# Substitutions in a nanobody directed at YneQ

The target is YneQ, a small protein from Bacillota. The site is mostly loops, with contributions from strands and helices.

Target sequence: MAFGISRKELTAWKQKVKAGEVAFLTHFWLDDRFPDCNTVTKAGCIDIQKLVLWGKNYDLPPEWIDQKDGLPHFDLFGEKQKYILEQEGEWQQIERFQL

Starting nanobody (VHH): QLQLQESGPGLVKPSETLSLTCTVSGGSVSDVYFFWSWIRQPPGKGLEWIGHISSAGVTKYNPSLENRVTISVDTSKNQFSLKLSSVTAADTAVYYCARAEAGPSREPTIDYRGQGTLVTVSS

Initially, the binder's CDR1 meets target R33, F34, C37, W64, D75, F77 and K80, CDR2 covers target P35, and CDR3 reaches target W29, R33, W64, K68 and D75. Numbering is sequential along each chain and follows no antibody scheme. Nothing is measured here: all structures and outcomes are computed predictions. Each step is made from, and compared with, the best design so far, called the parent sequence.

## F35->L + P104->I

F35->L + P104->I ranks far lower than the start. In the parent, binder F35 lies against target R33 and F34, while binder P104 contacts target W29 and D75 and hydrogen-bonds to R33 through its backbone. The variant cannot be placed reliably, so its contacts offer no explanation.

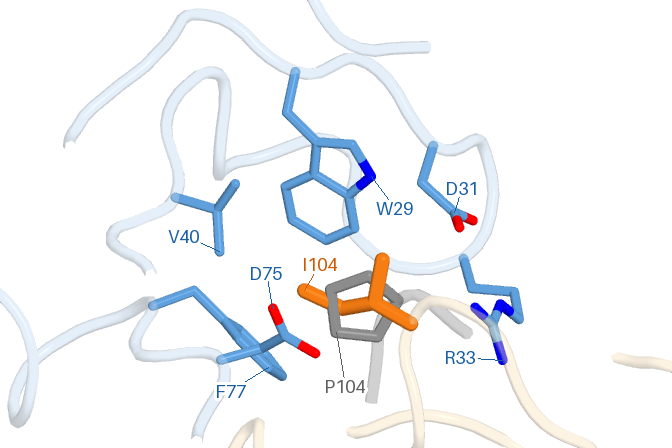
P104->I beside target W29, R33 and D75, with the old side chain gray, the new one orange and target residues blue. These views use one predicted model apiece and draw its polar contacts as dashes; some don't hold up in repeat predictions, and the text doesn't count them.

## Y33->L + P104->S

Y33->L + P104->S also ranks much lower. Binder Y33, in CDR1, rests against target W64, F77 and K80 and hydrogen-bonds to the backbone of D75 and F77. Leucine lacks its ring and hydroxyl, and serine lacks proline's rigidity. Either loss could explain why no dependable pose emerges.

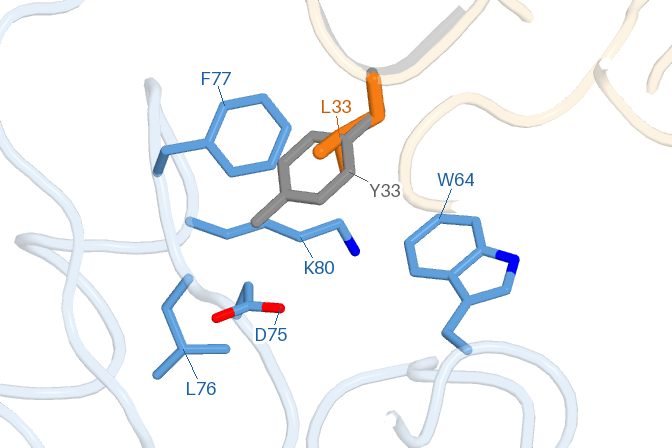
Y33->L laid onto the parent's pose, near target W64, F77 and K80.

## F34->Y + A56->S

With F34->Y + A56->S, the rank is about unchanged, and the parent sequence stays. Binder Y34 contacts target W64 as phenylalanine does. In CDR2, S56 keeps the contact with target P35 and adds a hydrogen bond to D36, without evident net benefit.

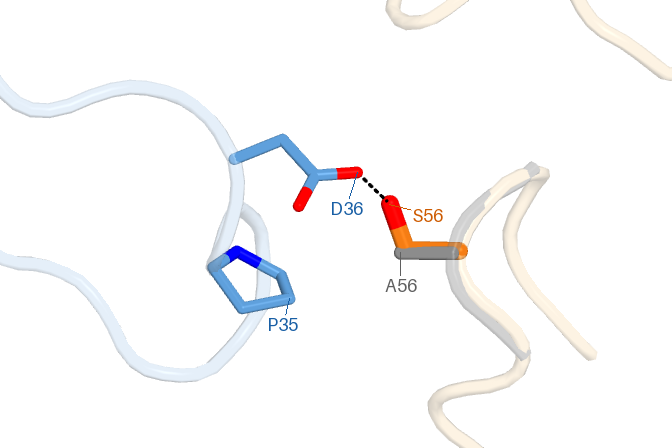
A56->S next to target P35 and D36.

## Y33->F + P104->D

The pair Y33->F + P104->D ranks far lower. Phenylalanine has no hydroxyl to offer the target backbone, and aspartate puts a negative charge where proline meets target D75. Repulsion is plausible, but the pose is too uncertain to show it.

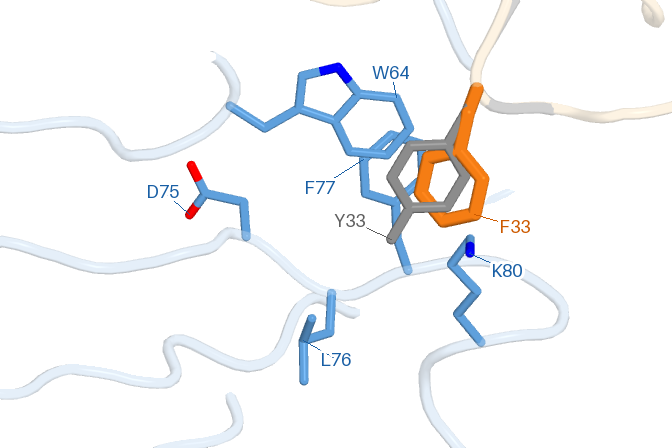
Y33->F overlaid on the parent's pose, with target W64, D75 and F77.

## E101->R + S105->E

E101->R + S105->E ranks far higher and becomes the parent sequence. In CDR3, R101 stays against target W64 but loses glutamate's hydrogen bond to it, while E105 preserves a backbone hydrogen bond to target K68. Binder V32 gains contact with target F34, and binder P104 reaches target V40 while losing its bond to R33. Arginine's flat, cationic end may suit the tryptophan ring, although neither substitution is tested alone.

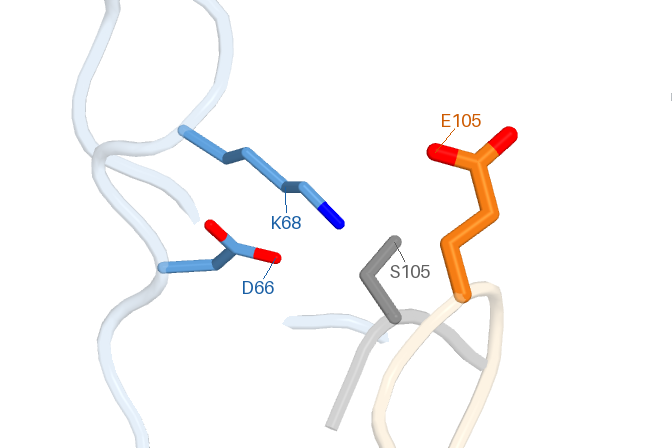
S105->E near target D66 and K68.

## Y33->F + A56->K

Against the new parent, Y33->F + A56->K ranks much lower. The binder's Y33 hydroxyl is removed again, and a long, charged lysine replaces the alanine beside target P35. Either could be responsible, and the modelled complex is unreliable.

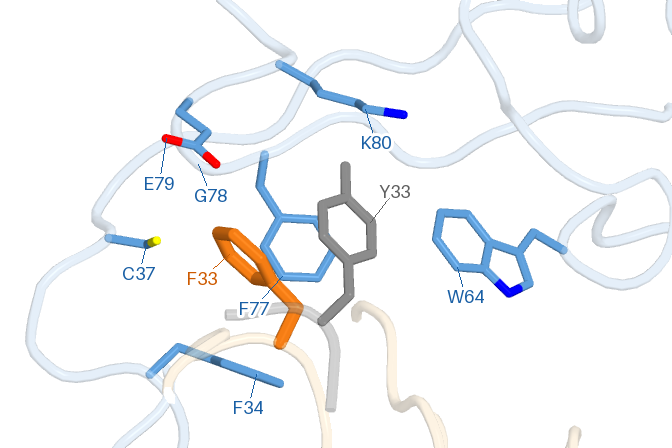
Y33->F among target W64, F77 and K80.

## V58->I + R101->Q

V58->I + R101->Q ranks far below the parent. In CDR2, V58 touches target R33 and P35, whereas I58 retains only P35. Binder Q101 still meets target W64, but binder V32 loses target F34. Removing the positive charge beside W64 may matter, as may the reduced packing.

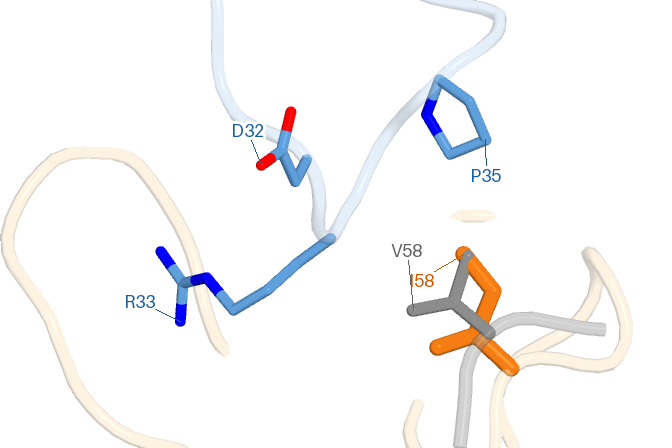
V58->I beside target D32, R33 and P35.

## F35->L + V58->A

A much lower rank follows F35->L + V58->A. The parent's F35 and V58 together cover the target loop from R33 to P35. Smaller side chains probably cover it less well, though no trustworthy pose confirms this.

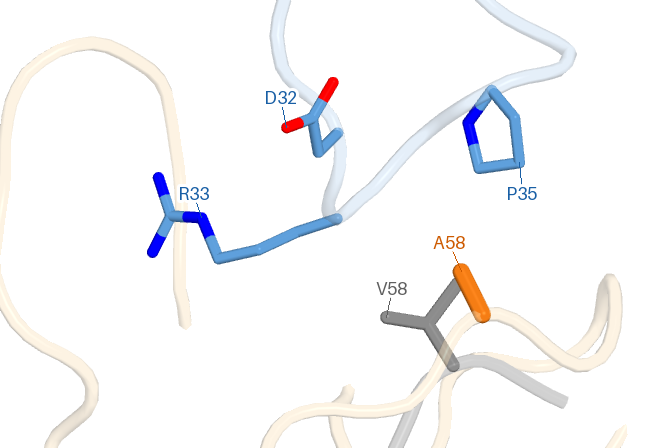
V58->A with target D32, R33 and P35.

## V32->A + F35->L

V32->A + F35->L ranks far lower as well. Both CDR1 residues contact target F34 in the parent, with V32 also reaching target F77 and F35 reaching target R33. The variant's placement is uncertain, but trimming both plausibly removes useful hydrophobic surface.

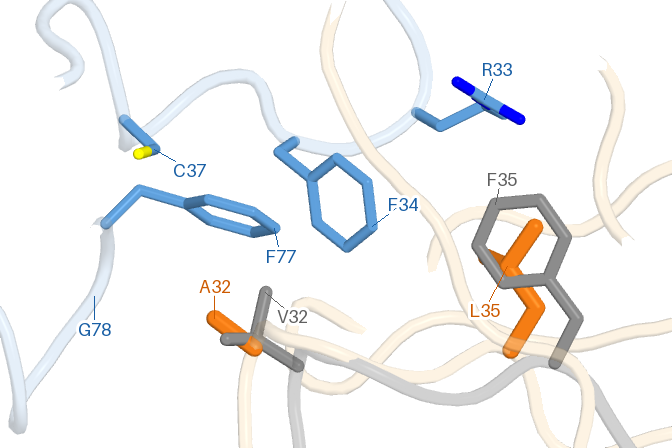
V32->A + F35->L near target R33, F34 and F77.

## A102->V + P104->G

The variant carrying A102->V + P104->G ranks much lower. Binder A102 only grazes target R33, F34 and F77, whereas binder P104 nestles among target W29, V40, D75 and F77. Glycine may vacate that space and loosen CDR3, and valine may crowd it. No reliable pose distinguishes these possibilities.

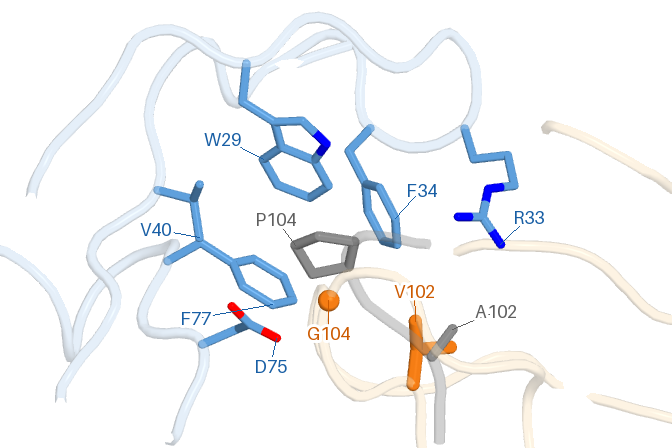
A102->V + P104->G among target W29, R33, D75 and F77.

## Y33->F + G103->F

Y33->F + G103->F ranks far lower. Binder F33 keeps target W64 and F77 but loses K80 and the hydrogen bonds to the D75 and F77 backbone. Binder F103 retains its backbone bond to target R33. Nearby, binder A102 gains target F34, and binder P104 trades contact with target V40 for backbone bonds to W29 and R33. These gains apparently fail to offset the missing hydroxyl, the added bulk, or both.

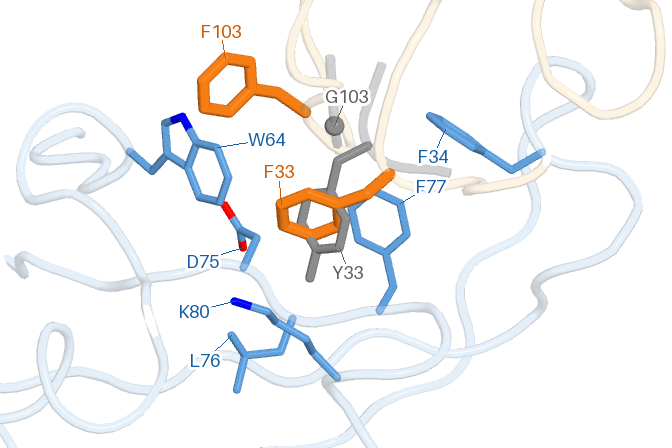
Y33->F + G103->F with target F34, W64, D75 and F77.

## R101->W + E105->G

R101->W + E105->G ranks higher and is carried forward as the parent sequence. Binder W101 lies against target E63 as well as W64. Binder G105 gives up the bond to target K68 and merely brushes R33, while binder R106 gains a hydrogen bond to the target W64 backbone. Binder V32 and P104 lose target F34 and V40, respectively. The broad indole may improve packing, and glycine may let the loop settle differently, but their effects are not separated.

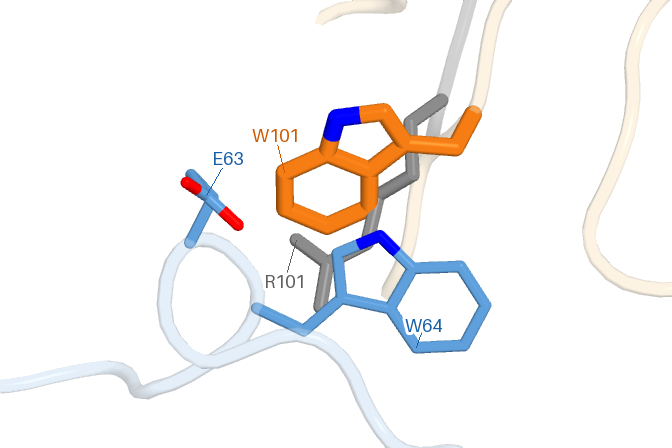
R101->W beside target E63 and W64.

## V32->L + A56->Y

Relative to this parent, V32->L + A56->Y ranks far lower. Binder L32 adds target F34 to its F77 contact, and binder Y56 extends from target P35 to F34 and D36. However, binder Y33 loses its bond to the target D75 backbone, and binder V58 and W101 lose target P35 and E63, respectively. The larger residues may displace the rest of the interface.

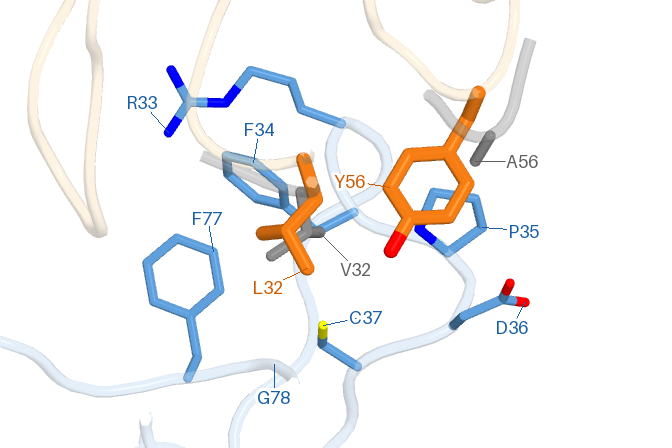
V32->L + A56->Y near target F34, P35, D36 and F77.

## V58->Y + R106->F

The rank is much lower with V58->Y + R106->F. Binder Y58 loses target P35 and finds no stable partner. Binder F106 keeps its backbone bond to target R33 and touches D66, but cannot reproduce arginine's hydrogen bonds to the backbone of target E63, W64 and I65. Binder W101 also loses target E63. Losses in either loop could contribute.

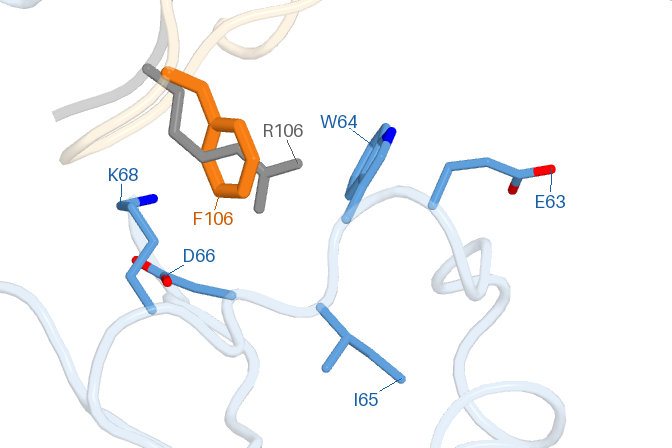
R106->F beside target E63, W64, I65 and D66.

## Y33->H + P104->W

Y33->H + P104->W ranks far below the parent. Histidine may be too short to reach the target backbone as tyrosine does, and tryptophan too large for proline's place against target W29, D75 and F77. Without a credible pose, both remain conjecture.

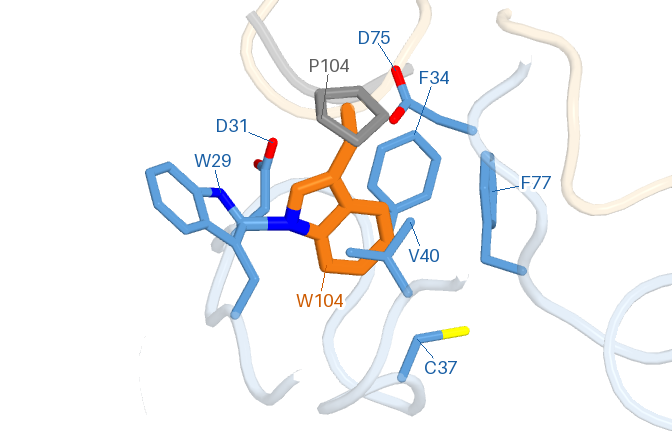
P104->W among target W29, V40, D75 and F77.

## F35->Y + G103->S

F35->Y + G103->S ranks much lower. Binder Y35 exchanges packing against target R33 and F34 for a hydrogen bond to the R33 backbone, while binder S103 keeps glycine's backbone bond to that residue. The polar contact may be a poor substitute for packing, or CDR3 may need glycine's flexibility.

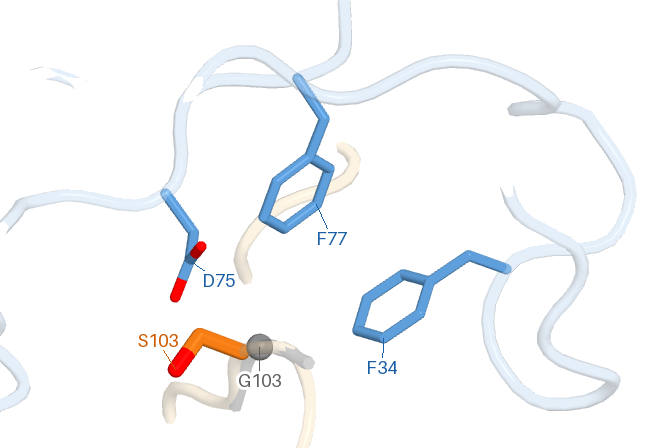
G103->S near target F34, D75 and F77.

## W101->I + A102->S

W101->I + A102->S ranks far lower. Binder I101 holds target W64 but loses E63, and binder S102 forms a hydrogen bond to target R33, which alanine only grazes. Binder P104 loses target F77 and gains V40. A branched side chain may cover the target helix less well than an indole, though serine could also contribute.

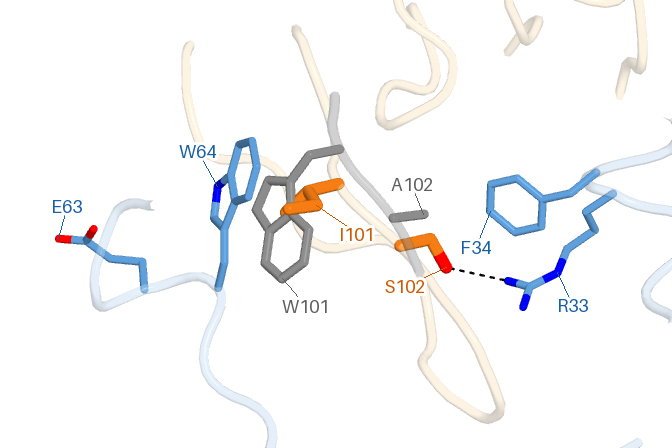
W101->I + A102->S with target R33, F34, E63 and W64.

## The resulting design

The best design overall comes from the R101->W + E105->G step. It differs from the start by E101->W + S105->G, ranks far higher, and has a confidently predicted interface.

Final sequence: QLQLQESGPGLVKPSETLSLTCTVSGGSVSDVYFFWSWIRQPPGKGLEWIGHISSAGVTKYNPSLENRVTISVDTSKNQFSLKLSSVTAADTAVYYCARAWAGPGREPTIDYRGQGTLVTVSS

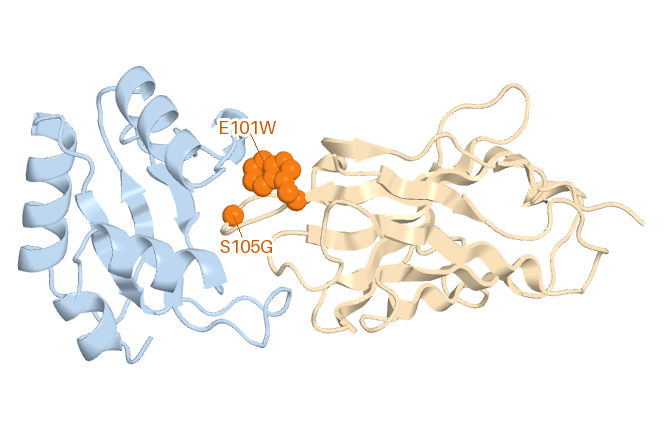
The final complex, with YneQ pale blue, the binder pale orange and side chains that differ from the start as orange spheres.

Because all substitutions come in pairs, preferences at single positions are inferences. In CDR1, the predictions favor tyrosine at 33, combining aromatic packing on target W64 and F77 with hydrogen bonds to the target backbone, and phenylalanine at 35 against target R33 and F34. Compact residues suit binder positions 32, 56 and 58, and F34->Y + A56->S is tolerated.

In CDR3, they favor a large, flat side chain at 101, tryptophan or arginine, against target W64, then small A102 and G103, and proline at 104 against target W29, D75 and F77. Binder position 105 can do without a side chain, while arginine at 106 supplies hydrogen bonds to the target backbone from E63 to I65. The predictions argue against replacing binder Y33, F35 or P104, and against enlarging the compact positions, even when that creates new contacts.